Biochemist: Which surface of the target, a GIY-YIG domain-containing protein, does this nanobody cover? Both chains are numbered sequentially, without an antibody scheme.

Target: MPSKVALIWSVYILRCADGTLYTGIAKDVDGRLASHNDGAGAKYTRSRLPVRLVFREEVGDHGAALRREIKIKAMAAGEKRELIATAGMPSNRADIKNLSQ

Starting nanobody: EVQLLESGGGLVQPGGSLRLSCAASGFTFSNYNMSWVRQAPGKGPEWVSGIDWYRGRTYYADSVKGRFTISRDNSKNTLYLQMNSLRAEDTAVYYCARTRLFAGRWNVDYRGQGTLVTVSS

In silico complex, binder last:
Amino acid sequence: MPSKVALIWSVYILRCADGTLYTGIAKDVDGRLASHNDGAGAKYTRSRLPVRLVFREEVGDHGAALRREIKIKAMAAGEKRELIATAGMPSNRADIKNLSQ
Amino acid sequence: EVQLLESGGGLVQPGGSLRLSCAASGFTFSNYNMSWVRQAPGKGPEWVSGIDWYRGRTYYADSVKGRFTISRDNSKNTLYLQMNSLRAEDTAVYYCARTRLFAGRWNVDYRGQGTLVTVSS
């Protein structure tokens, strides 16, 4: 883990062609999305292509991502929609101390 | 590479209006939340407004609610800030910022060079 701290896992949500949602985790969300749309993703998404990214969140290590994935999968439909809609933005502020350029 | 280029700043009297623009390139603009951040002389950065990538929901700092309007045009890769009823305390360099959600909080990962807005009599 220490030498792997630079590897950041993300949780993501896809909207499938049938309107259903798929939650997964990945280190490279863009690459994983491409794999899904190429038919090399999960069994669930292969029969529901194309898929669109509707949510992504960097979480940290693999264990953190798995725990976050479980929490998201347990959400009621309304909670999940609100999560997607807010994209995790605080209602009136952001942490801008992490400016990088 | 990610580039964010702000424009539209200038000198304006109190009560006046300005519209800021930010031209984005080097990334898929429509997939990112975007924000405006400002930094007044001698002060730390202050988040002003944000707009989400998925549904275009808008968010404002209390200090600007009702006076500023954020918007985006994904077909032009452009973010906007309409600033009305400007006050002296709005004087700052305004930065266009790309944001990402990290660990339940959003972070700015890139910003432009900024555009200066001066509100003075």

Structural biologist: It covers a patch of β-strands, with neighbouring helices and loops that run into the C-terminal tail. Every structure and outcome here is computed rather than measured.

Biochemist: What does trial 1, p.Arg55Glu + p.Tyr110Gln, do?

Structural biologist: The starting nanobody cannot be placed reliably, so contacts for its Arg55 in CDR2 and Tyr110 in CDR3 are unknown. The pair is expected to hurt. The variant's placement is also uncertain, leaving this unexplained.

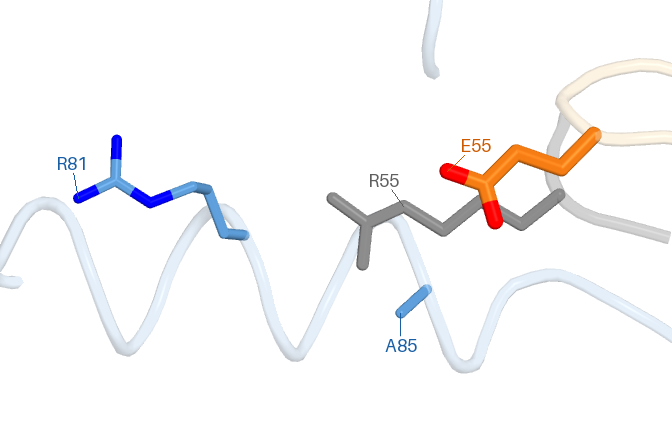
The p.Arg55Glu swap near target Arg81 and Ala85, with the old side chain gray, the new one orange and target residues blue. Throughout, dashed lines are the polar contacts of just the one model drawn; the description keeps to bonds found in a majority of the models.

Biochemist: And trial 2, p.Arg57Lys + p.Asp109Gly?

Structural biologist: These CDR2 and CDR3 residues also lack known contacts. The variant is more likely to bind, by the model, and becomes the current lead. It has a defined pose, with Lys57 making no lasting contact and Gly109 grazing target Ser100. Losing a charge or gaining flexibility may let CDR3 settle, but neither swap is isolated.

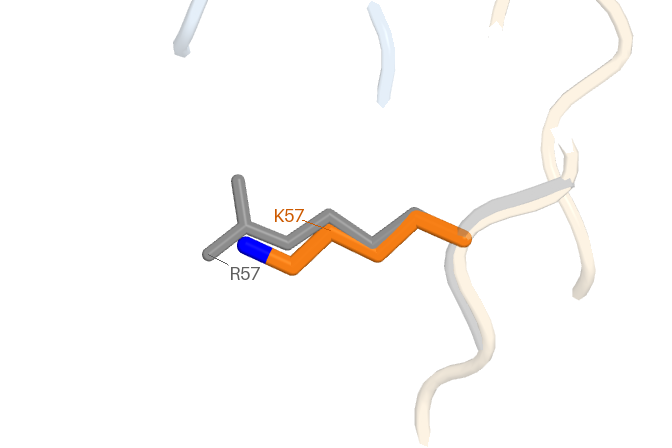
The p.Arg57Lys swap, with the old binder laid onto the new pose and no target residue close enough to draw.

Biochemist: Trial 3 revisits that position with p.Gly109His.

Structural biologist: Replacing the glycine beside target Ser100 is predicted to be deleterious. The pose becomes uncertain, as it is with aspartate there, so the loop may need glycine's smallness or backbone freedom.

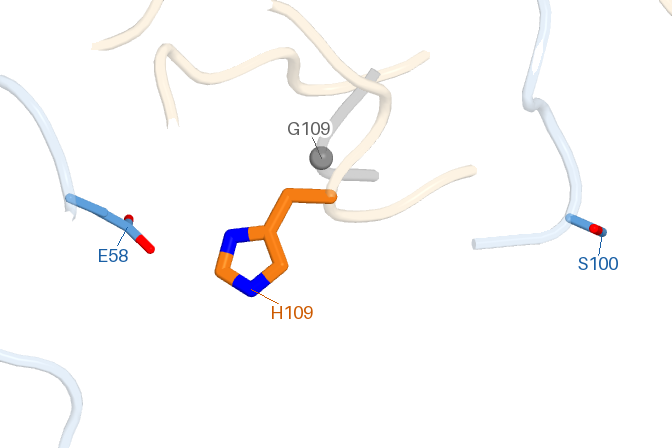
The p.Gly109His swap with target Glu58 and Ser100.

Biochemist: What about trial 4, p.Asp52Gln + p.Arg55Leu + p.Asn107Ile + p.Gly109Asp?

Structural biologist: Binder Asp52 rests on target Gly88 and binder Asn107 on target Asp95, while binder Arg55 and Gly109 skim target Ala85 and Ser100, respectively. The set is expected to hurt. No dependable pose remains, and blame cannot be divided among the swaps.

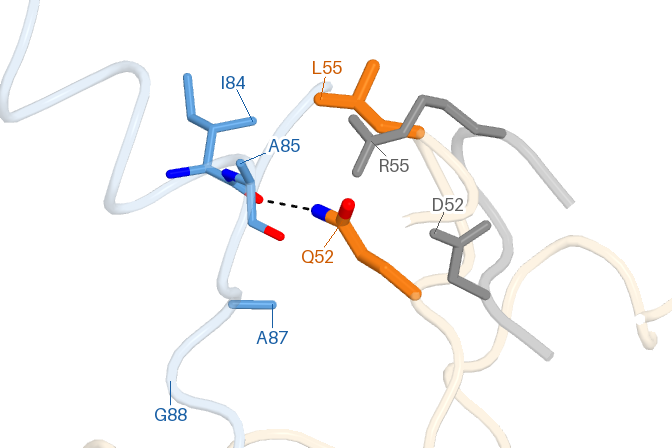
The p.Asp52Gln + p.Arg55Leu swaps with target Ile84, Ala85, Ala87 and Gly88.

Biochemist: Trial 5 is p.Asn107Leu alone.

Structural biologist: This CDR3 asparagine lies against target Asp95, in a helix. With leucine, the nanobody is less likely to bind, by the model, and loses its defined placement. Leucine is similar in size but nonpolar, probably a poor neighbour for a carboxylate.

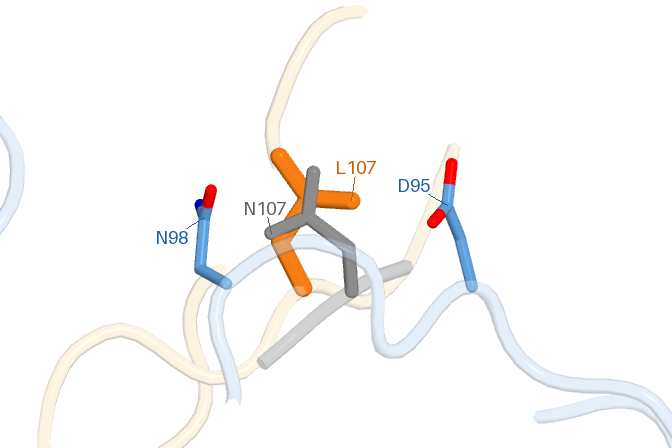
The p.Asn107Leu swap with target Asp95 and Asn98.

Biochemist: How does trial 6, p.Tyr59Trp + p.Phe102Ile, fare?

Structural biologist: Tyr59 in CDR2 leans on target Met89, and Phe102 in CDR3 on target Ile8 and Glu58. The pair is predicted to be deleterious, with no clear pose. Enlarging one ring or removing the other could spoil the fit.

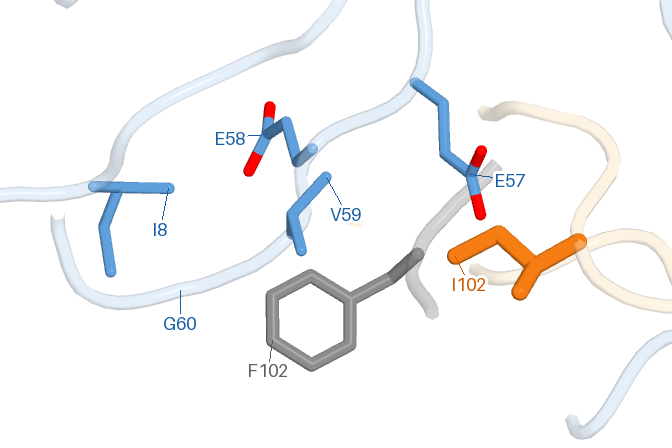
The p.Phe102Ile swap, laid onto the earlier pose, with target Ile8, Glu57, Glu58 and Val59.

Biochemist: Trial 7 combines p.Asn31Gln + p.Ser35Gly + p.Asp52Glu + p.Tyr110Arg.

Structural biologist: In CDR1, Asn31 hydrogen-bonds to target Asp30 and, through its backbone, to target Arg56, while Ser35 has no regular partner. Binder Asp52 and Tyr110 meet target Gly88 and Gln101, respectively. The combination is expected to hurt greatly and cannot be placed reliably. Longer side chains at binder positions 31 and 52 might misplace their polar groups, among other possibilities.

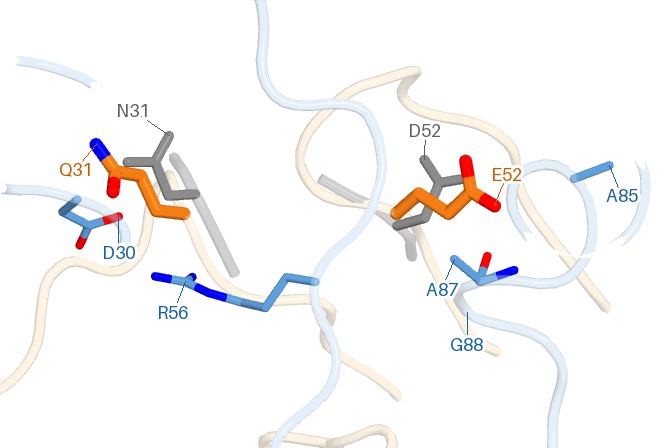
The p.Asn31Gln + p.Asp52Glu swaps with target Asp30, Arg56 and Gly88.

Biochemist: And trial 8, p.Tyr32Phe + p.Tyr110Arg?

Structural biologist: Tyr32 in CDR1 lies against target Arg56 and hydrogen-bonds to it; binder Tyr110 contacts target Gln101. This variant is far less likely to bind, by the model, and its pose is unresolved. Losing Tyr32's hydroxyl could matter, but p.Tyr110Arg also appears in trial 7, so either swap may be responsible.

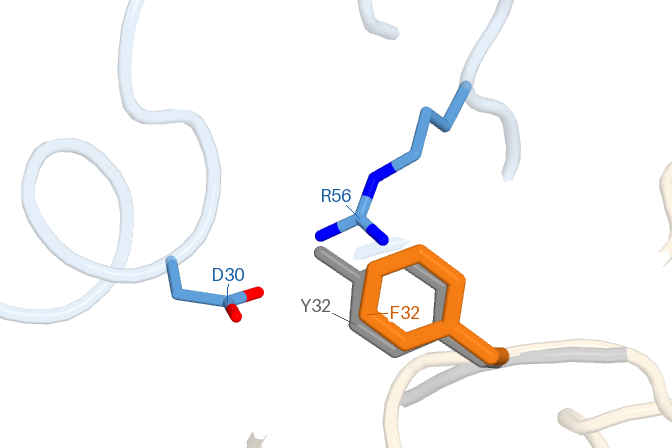
The p.Tyr32Phe swap, laid onto the earlier pose, with target Asp30 and Arg56.

Biochemist: What does p.Asn107Val do in trial 9?

Structural biologist: It again replaces the amide against target Asp95, and is predicted to be deleterious. No trustworthy pose emerges. Valine, leucine and, in combination, isoleucine all point toward a preference for a polar residue here.

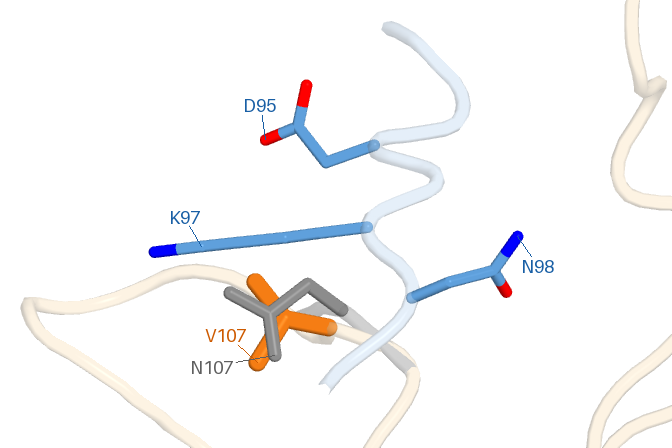
The p.Asn107Val swap with target Asp95, Lys97 and Asn98.

Biochemist: Trial 10 is p.Gly104Asn.

Structural biologist: The backbone of this CDR3 glycine hydrogen-bonds to Glu57 on a target strand. The swap is expected to hurt, and placement becomes doubtful. A side chain may crowd the strand or disfavor the turn that presents that bond.

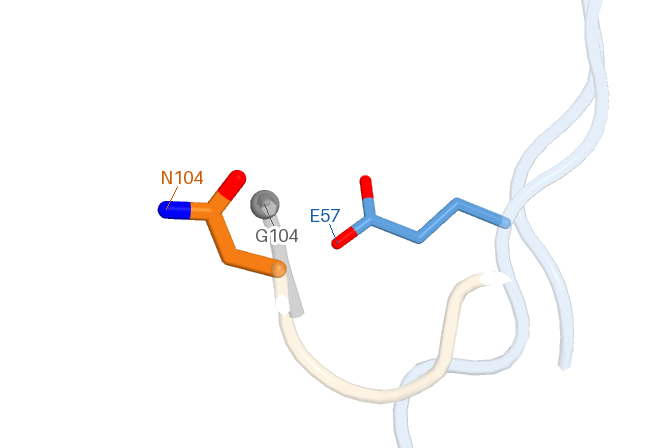
The p.Gly104Asn swap with target Glu57.

Biochemist: And p.Gly50Asp + p.Gly104Asp, in trial 11?

Structural biologist: Gly50 in CDR2 has no consistent target contact, while Gly104 makes that backbone bond. The pair is predicted to be strongly deleterious, leaving no settled pose. Binder Asp104 could add repulsion from target Glu57 to the crowding, though binder Asp50 may also contribute.

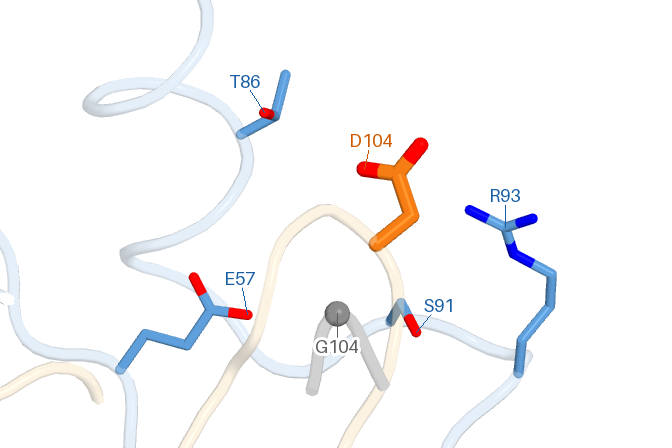
The p.Gly104Asp swap, laid onto the earlier pose, with target Glu57, Thr86, Ser91 and Arg93.

Biochemist: Trial 12 has p.Ser35Tyr + p.Tyr59Phe + p.Phe102His + p.Trp106Phe.

Structural biologist: Binder Ser35 lacks a stable contact, binder Tyr59 meets target Met89, and binder Phe102 meets target Ile8 and Glu58. Trp106 in CDR3 covers target Ala87 through Ser91 and hydrogen-bonds to the backbone of Met89 there. The variant is much less likely to bind, by the model. Without a reliable pose, the cause stays open.

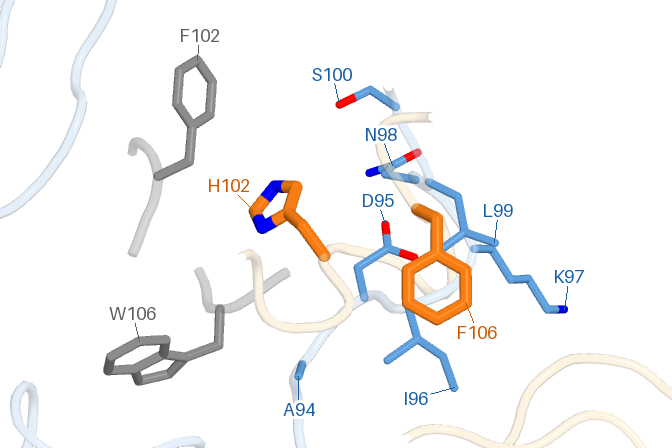
The p.Trp106Phe + p.Phe102His swaps, laid onto the earlier pose, with target Ala94 through Ser100.

Biochemist: What about trial 13, p.Trp53Phe?

Structural biologist: Trp53 in CDR2 sits on target strand residues Leu53 and Val54. The swap is expected to help greatly, and this becomes the current lead. Phenylalanine keeps both contacts and adds target Phe55 and Arg56, suggesting that the smaller ring seats better along the strand. Elsewhere, binder Trp106 gains target Asp95, while binder Val108 leaves target Ile96.

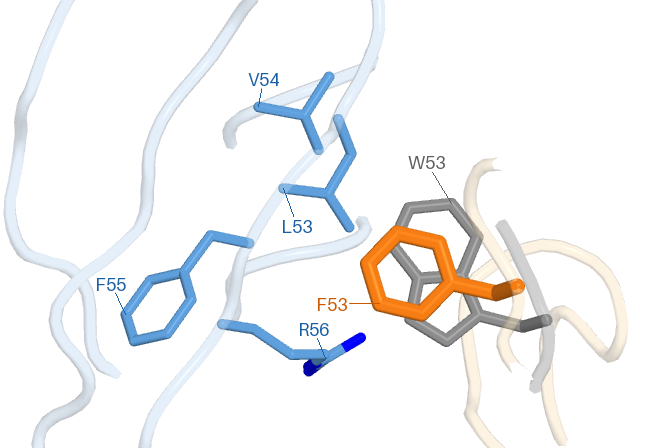
The p.Trp53Phe swap with target Leu53, Val54, Phe55 and Arg56.

Biochemist: Trial 14 makes p.Asp52Leu + p.Phe53Arg + p.Tyr54Trp + p.Tyr59Phe, all in CDR2.

Structural biologist: Binder Asp52 now only brushes target Gly88, and Phe53 covers the strand. Binder Tyr54 hydrogen-bonds to target Arg15 and, through its backbone, to target Arg52, while touching target Arg52, Val54 and Ile84. Binder Tyr59 bonds to the target's Ala85 backbone and rests on its Gly88 and Met89. The set is predicted to be highly deleterious, and the pose is no longer defined. Charge on a partly hydrophobic patch and the loss of both hydroxyls are plausible causes.

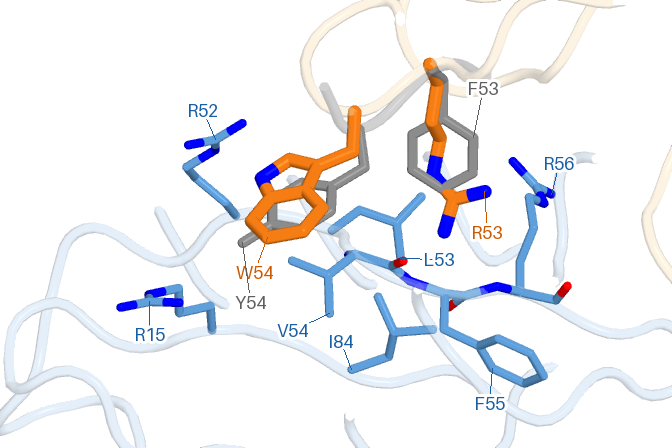
The p.Tyr54Trp + p.Phe53Arg swaps, laid onto the earlier pose, with target Arg15, Arg52 through Arg56, and Ile84.

Biochemist: And trial 15, p.Phe53Leu + p.Tyr59Lys + p.Arg105Lys + p.Trp106Phe?

Structural biologist: Binder Phe53 and Tyr59 start as just described. In CDR3, Arg105 grazes target Asp95, and Trp106 covers target Gly88, Met89, Pro90 and Asp95. The set is predicted to be beneficial and becomes the current lead.

Binder Leu53 contacts target Leu53, Val54 and Arg56; binder Lys59 keeps target Met89; binder Lys105 has no persistent partner; and binder Phe106 covers target Gly88 through Pro90. In the framework, Pro45 now meets target Ile96, and the Arg111 backbone bonds to target Gln101. Trimmer side chains may let the nanobody settle against the tail, though no single swap earns the credit.

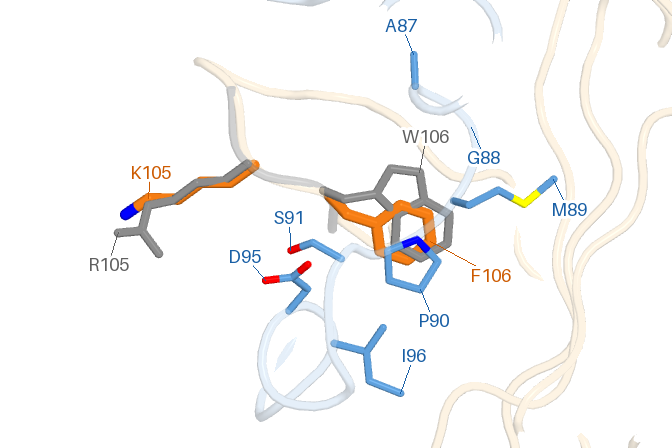
The p.Trp106Phe + p.Arg105Lys swaps with target Ala87 through Ser91, Asp95 and Ile96.

Biochemist: Trial 16 is p.Leu53Asn + p.Lys57Asp + p.Arg100Tyr + p.Tyr110Ala.

Structural biologist: On the binder, Leu53 lies on the strand, Lys57 skims target Ala85 and Met89, Arg100 in CDR3 forms a salt bridge with target Glu58, and Tyr110 now lacks a lasting contact. These swaps are expected to hurt badly.

Binder Asn53 hydrogen-bonds to the target's Leu53 backbone, binder Tyr100 rests on target Glu58, and the new Asp57 and Ala110 hold nothing steadily. Binder Phe102 gains target Ile8, but binder Asn31 loses its backbone bond to target Arg56. The gains probably cannot repay the lost salt bridge and hydrophobic packing.

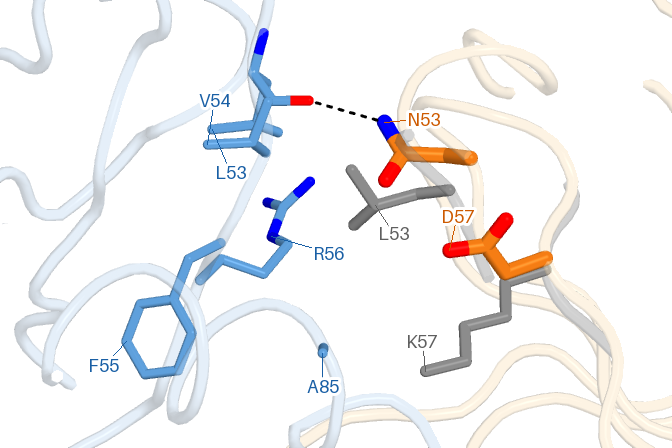
The p.Leu53Asn + p.Lys57Asp swaps with target Leu53 through Arg56 and Ala85.

Biochemist: How about trial 17, p.Tyr54Val + p.Arg55Glu + p.Leu101Asn + p.Phe102Asn?

Structural biologist: Binder Tyr54 hydrogen-bonds to target Arg15 and lies against it and target Arg52 and Val54; binder Arg55 puts a like charge near that same Arg15. In CDR3, Leu101 touches target Phe55, Glu57 and Ala87 and pairs backbones with target Glu58, on which binder Phe102 rests. The variant is less likely to bind, by the model.

Binder Val54 keeps only target Val54, and binder Glu55 grazes target Arg52. Binder Asn101 retains target Glu57 and the backbone pairing, binder Asn102 hydrogen-bonds to target Glu58, and framework Pro45 gains target Asn98. Lost packing and the missing tyrosine bond probably outweigh any relief of repulsion.

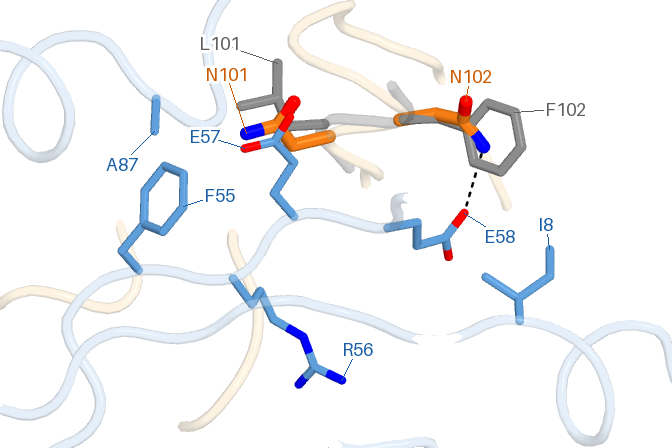
The p.Leu101Asn + p.Phe102Asn swaps with target Ile8, Phe55 through Glu58, and Ala87.

Biochemist: Which design ranks highest overall?

Structural biologist: The one from trial 15, carrying p.Trp53Leu + p.Arg57Lys + p.Tyr59Lys + p.Arg105Lys + p.Trp106Phe + p.Asp109Gly. It is far more likely to bind than the start, by the model, and its interface is confidently predicted.

Its sequence: EVQLLESGGGLVQPGGSLRLSCAASGFTFSNYNMSWVRQAPGKGPEWVSGIDLYRGKTKYADSVKGRFTISRDNSKNTLYLQMNSLRAEDTAVYYCARTRLFAGKFNVGYRGQGTLVTVSS

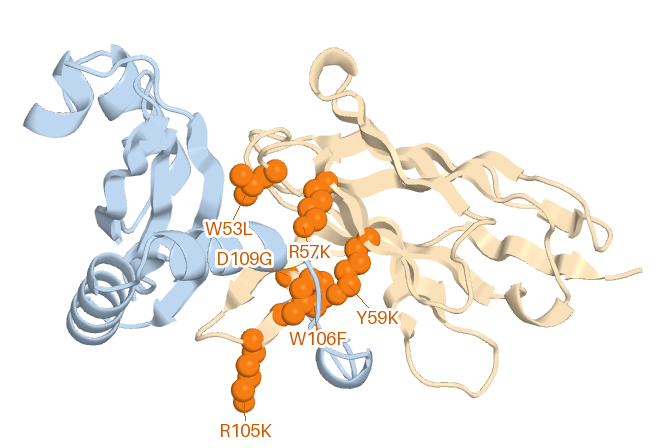
The whole final complex, with the target pale blue, the binder pale orange and side chains that differ from the start as orange spheres.

Biochemist: So what does this target want from a binder?

Structural biologist: The predictions favor a CDR3 that pairs backbones with target Glu58 through Leu101 and Ala103, with Arg100 supplying a salt bridge, hydrophobic side chains at 101 and 102, and glycine at 104. In CDR2, they favor a hydrophobic residue smaller than tryptophan at 53, the clearest single-swap gain, beside a Tyr54 that bonds to target Arg15. In CDR1, polar Asn31 and Tyr32 engage target Asp30 and Arg56. An aromatic ring at binder 106 covers the target's Gly88 to Pro90 loop, and nonpolar binder Pro45, Trp47 and Val108 gather around target Ile96.

They disfavor larger residues at binder 104 and 109, and aliphatic replacements for binder Asn107. More tentatively, since these swaps only occur in combinations, they disfavor a polar or charged residue at binder 53, arginine at binder 110, and giving up binder Tyr54, Arg100 or Phe102.